# Swaps at an antibody interface with the sulfur carrier protein ThiS

The target is the bacterial sulfur carrier protein ThiS.

Target sequence: MMELTVNGKKQQFENVSNIIDLLNALEIQRDQVAVMVNGDVIRRADHPTTQLHDGDAVEIITIVGGGA

Starting antibody, heavy and light variable domains, the first baseline: VH: EVKLVESGGGLVKPGGSLKLSCAASGFSIDRKLISWVRQTADKRLEWVASILTDELIVYSGSVKGRFTISRDIARNILYLQMSSLRSEDTAMYYCARHRSQSSPPSYWGQGTLVTVSA VL: DVVVTQTPLSLPVSLGDQASISCRSSQSLNLSNGDDRLEWYLQKPGQSPKLLIYKASDRLSGVPDRFSGSGSGTDFTLKISRVEAEDLGVYYCFQSGFLPFTFGGGTKLEIK

Predicted starting complex, target first:
């Protein structure tokens, strides 16, 4: 059980260890968002290897029209 | 402590080019969400562009293809290269950093004025 | 783009009045079971915009409690319970959940 602050709200998650796990738990399409962790923007290529820790602040921004 | 200072504005003819600078201090611009926002004489605010990563830069439709964000991480400066300028690009240009705990721009510079006039 | 529509465009008041400003979004700003990504700014003459309210209702430190934000989803309101001279200027709502980010058209709070 991990607690994260996601878009300003504390939420509890089971079986979440990296950004991909979090996006799957939230039912978010990975290619439609940008993700920040603790104030740093995380490249999409780094999502699978970016570990999340209890107390992390995650901001998820939806990119309209596909981004990039 | 966080400070942003825009520079490089001025008077330019339609079709011309201008490069704006945003000098940052109190934080590293690397991996930060930073935006250019402009304000026209009628006081409307318009988001212009954001850099998220070197591979993810988003532009408003009104400037896409004409403006390019770049940055010099070693000098901690963000740039906006403006080309094919039009009279409707006349505005005060602000550089703004978004909060780490939320996404609104909360650290703004003083702005630099760009005037596009024949 | 997500459109935010702000009303009224001009709001004349007497000092001490309550003021109310509306912002409506074309899409819900409550994302990922998080907070509503709606902000309020005040811009005084000659200054850059100053953040007042984020997450629809959270006041930034140092902002007087006569400012209150409310609403969720697509409909949001900024209220000023007792307008003071320092509150005059142009108010903007802003959505921060979707790129492109978008501002409302502004509401000029001015003396009758």
């Amino acid at each position: 059980m991990m607690e994260l602050t996601v878009n300003g709200k504390k939420q509890q998650f089971e079986n979440v260890s990296n950004i991909i796990d979090l996006l799957n738990a939230l039912e978010i399409q990975r290619d439609q968002v940008a993700v920040m962790v603790n104030g740093d923007v995380i490249r999409r290529a780094d999502h699978p290897t970016t570990q999340l820790h209890d107390g992390d602040a995650v901001e998820i921004i939806t990119i309209v029209g596909g981004g990039a | 402590e966080v400070k942003l200072v825009e520079s490089g504005g001025g008077l330019v003819k339609p079709g011309g080019s201008l490069k704006l600078s945003c000098a940052a201090s109190g934080f590293s611009i690397d991996r930060k969400l930073i935006s250019w926002v402009r304000q026209t004489a009628d006081k409307r605010l318009e988001w212009v562009a954001s850099i998220l990563t070197d591979e993810l830069i988003v532009y408003s439709g009104s400037v896409k293809g004409r403006f390019t964000i770049s940055r010099d991480i070693a000098r901690n400066i963000l740039y906006l290269q403006m080309s094919s300028l039009r009279s409707e690009d006349t505005a005060m240009y602000y550089c703004a950093r978004h909060r780490s705990q939320s996404s609104p721009p909360s650290y703004w510079g003083q702005g630099t004025l760009v005037t596009v006039s024949a | 783009d997500v459109v935010v529509t702000q009303t009224p465009l001009s709001l004349p008041v007497s000092l001490g009045d309550q003021a109310s400003i509306s912002c409506r979004s074309s899409q819900s700003l409550n994302l990922s079971n998080g907070d509503d990504r709606l902000e309020w700014y005040l811009q005084k003459p000659g200054q850059s915009p100053k953040l007042l309210i984020y997450k629809a209702s959270d006041r930034l430190s140092g902002v007087p409690d006569r400012f209150s934000g409310s609403g969720s989803g697509t409909d949001f309101t900024l209220k000023i319970s007792r307008v003071e001279a320092e509150d005059l200027g142009v108010y903007y709502c802003f959505q921060s959940g979707f790129l492109p980010f978008t501002f409302g058209g502004g509401t000029k709070l001015e003396i009758k």

Every structure and every binding outcome here is computed, not measured, and whether any of these antibodies really binds is unknown. Residues are numbered sequentially along each chain, not by an antibody numbering scheme.

## Heavy p.Gln101Ala

Q: Heavy Gln101 sits in CDR-H3, the third binding loop of the heavy chain, where it only grazes target Ala57 and Glu59. Is p.Gln101Ala predicted to reduce binding to the target?

A: Yes, it is predicted to reduce it, and by a large margin, so the baseline stays. The model finds no confident placement for the variant, so no new contacts can be read. Alanine is much shorter than glutamine, and the lost reach may matter here, although the original contacts are too light to explain so large a drop.

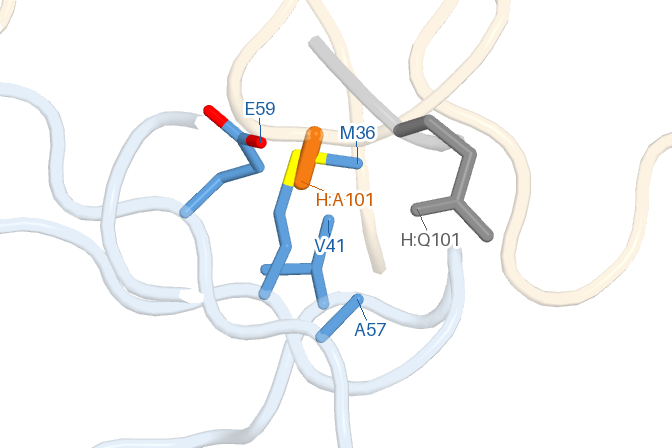
Heavy p.Gln101Ala laid onto the earlier design's pose, with the old side chain gray, the new one orange and target Met36, Val41, Ala57 and Glu59 blue. Each close-up shows one of several predicted models, with close polar atoms joined by dashes; the description keeps to bonds found in a majority of the models.

## Heavy p.Leu33Phe with light p.Gly34Phe

Q: Heavy Leu33, in CDR-H1, packs against target Met36. Light Gly34, in CDR-L1, lies close to target Val6, Asn7, Lys9 and Gln11 without firm contact. Is this pair of swaps a predicted upgrade over the baseline for binding?

A: No, it's a predicted sideways move, and the baseline is kept. The antibody shifts on the target. Heavy Phe33 keeps Met36 and adds Ile61, while light Phe34 packs on Asn7, Ile28 and Ile60. In exchange, light Ser32 loses its backbone hydrogen bond to Gln11, and light Asp35 loses its backbone pairing with Asn7. The new aromatic contacts probably offset those losses, though the two swaps can't be judged separately.

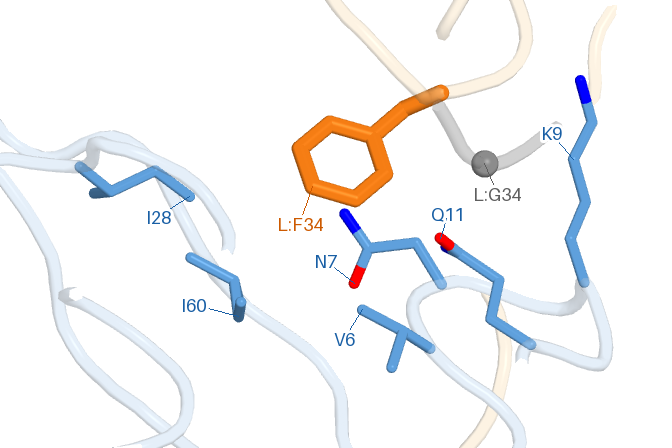
Light p.Gly34Phe in close-up, with target Val6, Asn7, Lys9, Gln11, Ile28 and Ile60.

## Light p.Leu99Pro

Q: Light Leu99, in CDR-L3, does two jobs. Its side chain packs on target Ile61 and Ile63, and its backbone hydrogen-bonds with the backbones of Thr62 and Val64. Is predicted binding to the target diminished in the p.Leu99Pro variant?

A: Yes, greatly diminished, and the baseline stands. No confident placement emerges, so the new contacts are unknown. Proline has no backbone N–H and a restricted backbone, which probably suits a position that pairs through its backbone poorly.

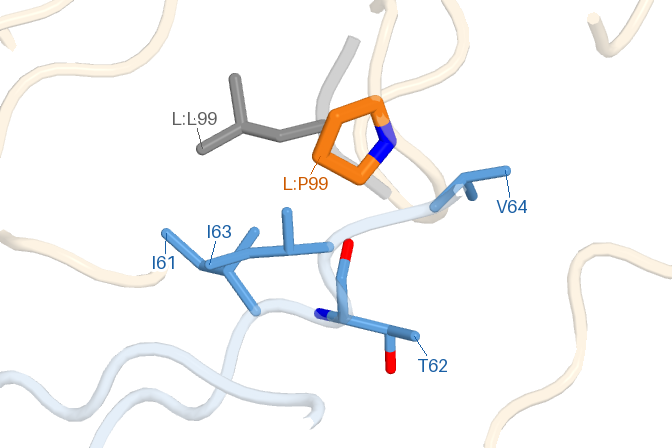
Light p.Leu99Pro laid onto the earlier design's pose, with target Ile61, Thr62, Ile63 and Val64.

## Light p.Leu99Phe

Q: The same light Leu99, with the same packing and backbone pairing, now becomes an aromatic residue. If it isn't too much trouble, could you let me know whether p.Leu99Phe is likely to hurt the interaction with the target?

A: Yes, the prediction is that it hurts it badly, and the baseline doesn't change. Again the model settles on no confident placement. Phenylalanine is hydrophobic like leucine, so greasiness alone doesn't seem to be enough; its bulkier ring may fit this spot less well.

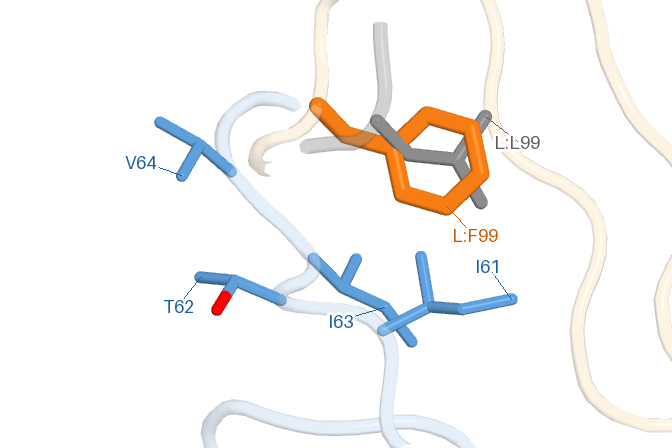
Light p.Leu99Phe in close-up, with target Ile61, Thr62, Ile63 and Val64.

## Light p.Phe98Tyr with light p.Leu99Met

Q: Two neighbors in CDR-L3 change together. Light Phe98 packs on target Thr62 and Val64; light Leu99 packs on Ile61 and Ile63 and pairs by backbone with Thr62 and Val64. Do these swaps reduce predicted binding to the target?

A: No, predicted binding holds at about the same level, and the baseline is retained. Tyr98 and Met99 reproduce all the contacts of the residues they replace, though light Ser32 loses its backbone hydrogen bond to Gln11. Both swaps keep the broad character of the side chain, aromatic for aromatic and hydrophobic for hydrophobic, which likely explains the small effect.

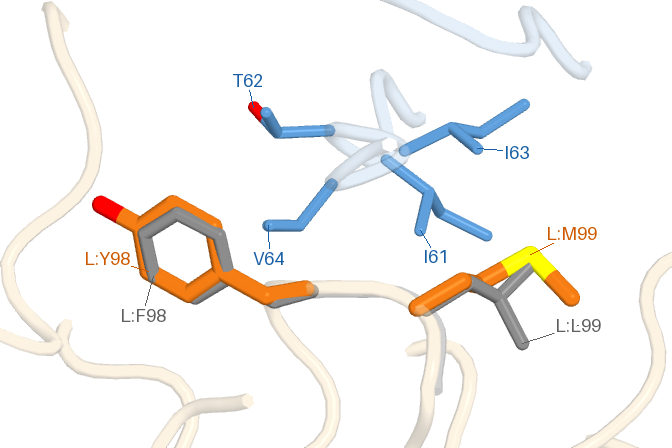
Light p.Phe98Tyr and p.Leu99Met in close-up, with target Ile61, Thr62, Ile63 and Val64.

## Heavy p.Ser103Pro

Q: Heavy Ser103, in CDR-H3, comes near target Glu59 and Ile61 but makes little of either. Is p.Ser103Pro a predicted upgrade over the baseline for binding?

A: Yes, it's a predicted upgrade, and a large one, so this variant becomes the new baseline. Pro103 packs firmly on Glu59 and Ile61. Nearby, heavy Ser102 gains a backbone hydrogen bond to Glu59. The light chain rearranges, with Leu31 and Asn33 gaining contacts while Ser32 and Asp35 lose backbone hydrogen bonds. Proline offers more nonpolar surface than serine, a likely benefit beside Ile61.

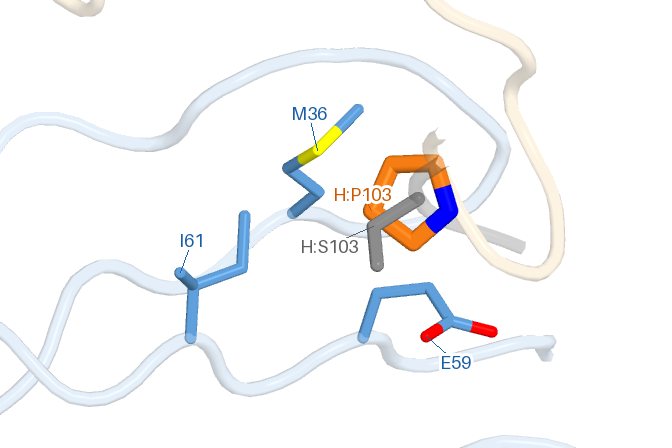
Heavy p.Ser103Pro in close-up, with target Met36, Glu59 and Ile61.

## Light p.Arg37Tyr with light p.Leu99Phe

Q: Light Arg37, in CDR-L1, forms a salt bridge with target Glu59, and its side chain packs on Asn7 and hydrogen-bonds to that residue's backbone. Light Leu99 has its usual packing and backbone pairing. Is predicted binding to the target diminished in this double variant?

A: Yes, it is strongly diminished, and the baseline stays put. Tyr37 only skims Asn7 and Glu59, and Phe99 only skims Ile61 and Thr62. Heavy Leu52 also loses Val41, and heavy Pro103 loses Ile61. Neutral tyrosine can't replace arginine's salt bridge to Glu59, which probably contributes, but the pair doesn't reveal each swap's share.

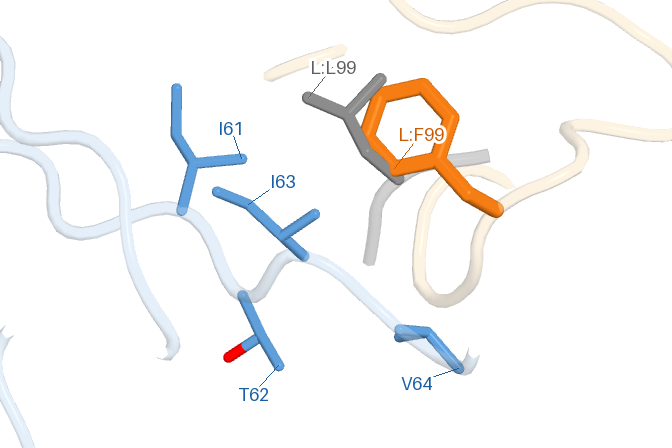
Light p.Leu99Phe in close-up, with target Ile61, Thr62, Ile63 and Val64.

## Heavy p.His98Gln with light p.Phe98Tyr

Q: Heavy His98, in CDR-H3, has no steady contact with the target. Light Phe98, on the other chain, packs on target Thr62 and Val64. If it isn't too much trouble, could you let me know whether this pair is likely to hurt the interaction with the target?

A: No, the prediction is that it should actually help, by a plain margin, and the pair joins the baseline. Heavy Gln98 comes near Met36 and Gly39, while light Tyr98 keeps Thr62 and Val64. Heavy Gln101 now packs on Asn38 and Ala57, although some hydrogen bonds elsewhere are lost. The firmer heavy-loop packing may be the source of the gain, but neither swap can claim it alone.

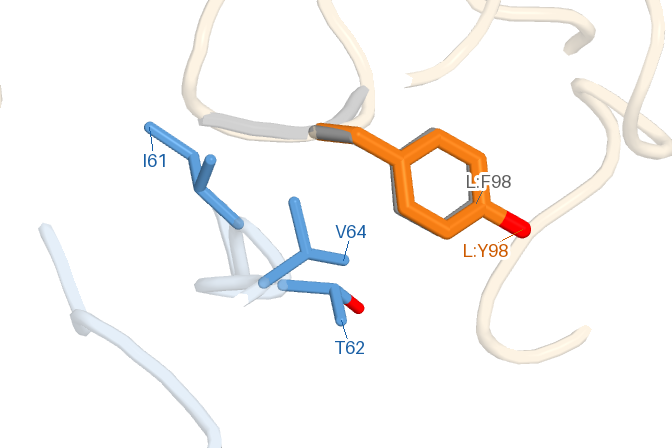
Light p.Phe98Tyr in close-up, with target Ile61, Thr62 and Val64.

## Heavy p.Leu52Met with heavy p.Val58Pro

Q: Heavy Leu52, in CDR-H2, packs on target Val41. Heavy Val58 has no steady target contact. Do these swaps reduce predicted binding to the target?

A: Yes, they are predicted to reduce it by a large margin, and the baseline remains. The antibody shifts, Met52 only brushes Ala34, Val41 and Ile63, and Pro58 still touches nothing steadily. Heavy Gln101 loses Asn38, and two light-chain backbone hydrogen bonds disappear. Weaker packing at position 52 may contribute, but the damage can't be divided between the swaps.

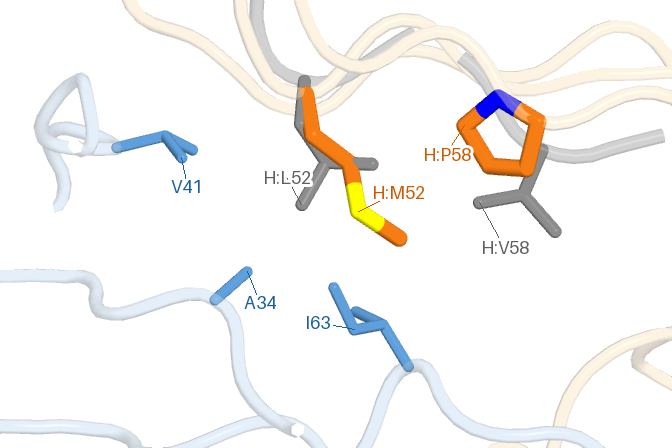
Heavy p.Leu52Met and p.Val58Pro in close-up, with target Ala34, Val41 and Ile63.

## Heavy p.Ser106Ala with light p.Leu60Ala

Q: Neither heavy Ser106, in CDR-H3, nor light Leu60, in CDR-L2, has steady contact with the target. Is this pair a predicted upgrade over the baseline for binding?

A: Yes, it's a plain predicted upgrade, and the pair is carried forward as the new baseline. Neither alanine touches the target. Elsewhere, heavy Lys32 gains a hydrogen bond to the backbone of Gly39, heavy Leu56 packs on Ala34, and heavy Gln101 trades Ala57 for Gly39. Light Phe101 loses Ile61. Any benefit must be indirect, and the contacts don't establish its cause.

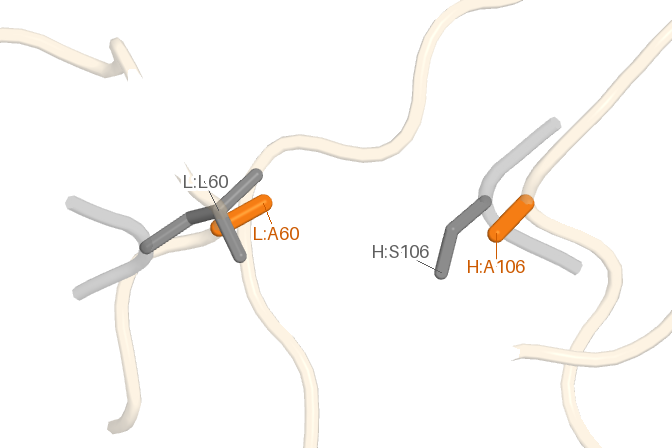
Heavy p.Ser106Ala and light p.Leu60Ala in close-up, with no target residue close enough to be drawn.

## Light p.Leu99Met

Q: Light Leu99 still packs on target Ile61 and Ile63 and pairs by backbone with Thr62 and Val64. Is predicted binding to the target diminished in the p.Leu99Met variant?

A: No, it is predicted to be essentially undiminished, but with no gain the baseline stays. Met99 keeps every contact Leu99 had. Around it, light Asn33 gains a backbone hydrogen bond to Gln11, while Leu31, Ser32 and Gly97 each lose one. Methionine is also hydrophobic and unbranched, which likely lets it stand in for leucine.

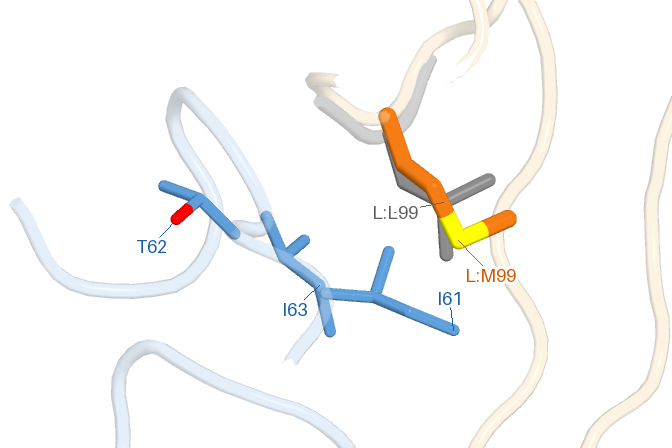
Light p.Leu99Met in close-up, with target Ile61, Thr62 and Ile63.

## Heavy p.Gln101Leu with light p.Leu99Met

Q: Heavy Gln101 now packs on target Asn38 and Gly39. Light Leu99 keeps its packing on Ile61 and Ile63 and its backbone pairing. If it isn't too much trouble, could you let me know whether this pair is likely to hurt the interaction with the target?

A: No, the predicted interaction stays about the same, and the baseline is unchanged. Heavy Leu101 holds Asn38 but gives up Gly39; light Met99 retains all its contacts. Light Asp35 gains packing on Lys9, and light Phe101 on Ile61. Leucine keeps much of glutamine's size, which may matter more here than its polar end.

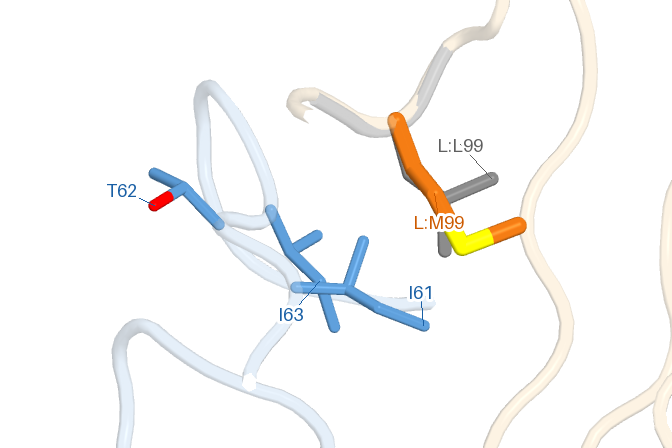
Light p.Leu99Met in close-up, with target Ile61, Thr62 and Ile63.

## Heavy p.Gln101Ser with heavy p.Pro103Ser

Q: Both swaps fall in CDR-H3. Heavy Gln101 packs on target Asn38 and Gly39, and heavy Pro103 packs on Met36, Glu59 and Ile61. Do they reduce predicted binding to the target?

A: Yes, they are predicted to reduce it plainly, and the baseline holds its place. Ser101 merely comes near Ala57 and Glu59, and Ser103 has no steady contact. Heavy Lys32, Leu56 and Gln98 lose contacts as well. Two small, polar serines probably can't replace the lost packing, though the swaps' separate shares are unknown.

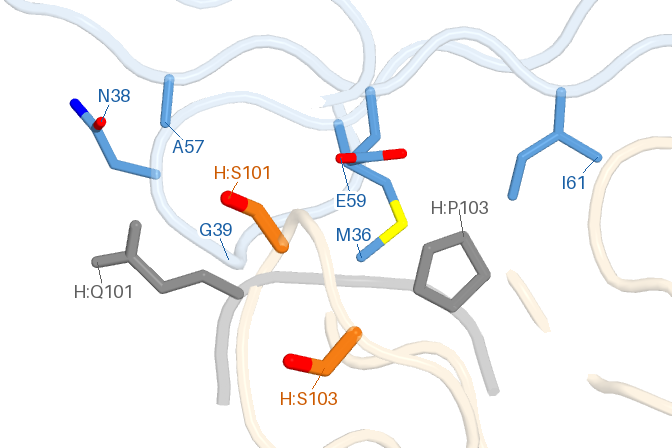
Heavy p.Gln101Ser and p.Pro103Ser in close-up, with target Met36, Asn38, Gly39, Ala57, Glu59 and Ile61.

## Light p.Leu31Met with light p.Tyr98Phe

Q: Light Leu31, in CDR-L1, makes a backbone hydrogen bond to target Asn7. Light Tyr98 packs on Thr62 and Val64. Is this pair a predicted upgrade over the baseline for binding?

A: No, it's a predicted sideways move, and the baseline is not replaced. Met31 keeps the backbone hydrogen bond, and Phe98 keeps both packing partners. The aromatic ring that tyrosine and phenylalanine share is probably what counts most at position 98.

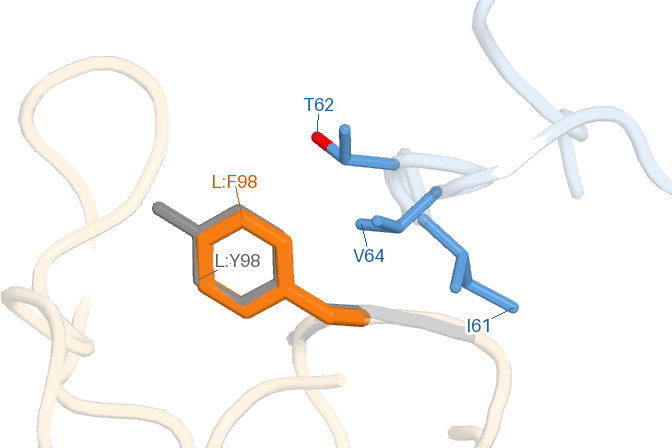
Light p.Tyr98Phe in close-up, with target Ile61, Thr62 and Val64.

## Heavy p.Leu52Pro with light p.Leu99Phe

Q: Heavy Leu52 packs on target Val41. Light Leu99 packs on Ile61 and Ile63 and pairs by backbone with Thr62 and Val64. Is predicted binding to the target diminished in this double variant?

A: Yes, plainly diminished, and the baseline carries on unaltered. Pro52 hardly meets Val41, whereas Phe99 this time keeps all of leucine's contacts. Heavy Leu33 loses Met36, and heavy Gln101 loses Gly39. Reduced hydrophobic packing from the heavy chain is a likely factor, but the blame can't be assigned to one swap.

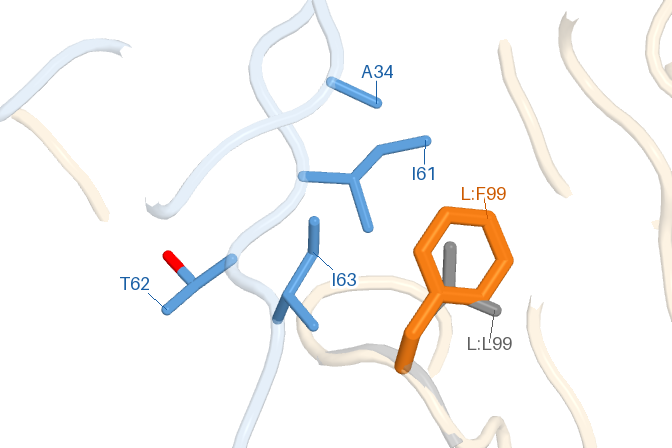
Light p.Leu99Phe in close-up, with target Ala34, Ile61, Thr62 and Ile63.

## Heavy p.Gln101Leu

Q: Heavy Gln101 packs on target Asn38 and Gly39, and this time it changes alone. If it isn't too much trouble, could you let me know whether p.Gln101Leu is likely to hurt the interaction with the target?

A: No, the predicted interaction probably stays the same, and the baseline is kept. Leu101 packs on Asn38 but not Gly39. A side chain of similar size seems to be enough here, even without glutamine's polar amide.

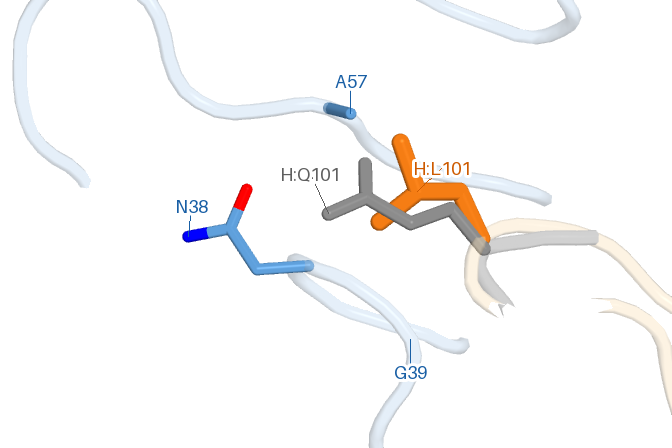
Heavy p.Gln101Leu in close-up, with target Asn38, Gly39 and Ala57.

## The best design and what this target wants

The overall best is the baseline set by heavy p.Ser106Ala with light p.Leu60Ala, which also carries heavy p.Ser103Pro, heavy p.His98Gln and light p.Phe98Tyr. It is predicted to bind far better than the starting antibody.

Final antibody, heavy and light variable domains: VH: EVKLVESGGGLVKPGGSLKLSCAASGFSIDRKLISWVRQTADKRLEWVASILTDELIVYSGSVKGRFTISRDIARNILYLQMSSLRSEDTAMYYCARQRSQSPPPAYWGQGTLVTVSA VL: DVVVTQTPLSLPVSLGDQASISCRSSQSLNLSNGDDRLEWYLQKPGQSPKLLIYKASDRASGVPDRFSGSGSGTDFTLKISRVEAEDLGVYYCFQSGYLPFTFGGGTKLEIK

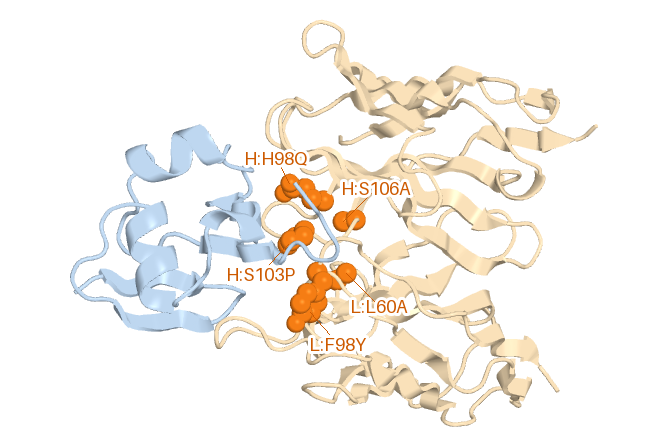
The whole final complex, with the target pale blue, the antibody pale orange and the side chains that differ from the start shown as orange spheres.

The predictions favor a nonpolar residue at heavy 103, against target Met36, Glu59 and Ile61. Proline there gives the clearest gain, as a single swap. Heavy 101 favors a side chain with some length: glutamine and leucine perform alike, and alanine does badly.

At light 99, leucine or methionine suits the Ile61 and Ile63 surface while the backbone pairs with Thr62 and Val64. Proline is best avoided, and so is phenylalanine, which fails alone and appears in two poorer pairs. Light 98 favors an aromatic ring, with little to separate phenylalanine from tyrosine.

Some lessons stay tentative. Keeping leucine at heavy 52, against Val41, and arginine at light 37, against Glu59, looks prudent, but both were changed only in pairs. Heavy Arg31 and Lys32 offer positive charge to target Asp40, a sensible match that no variant tests. The gain from the two alanines away from the interface is a reminder that contacts alone don't explain every prediction.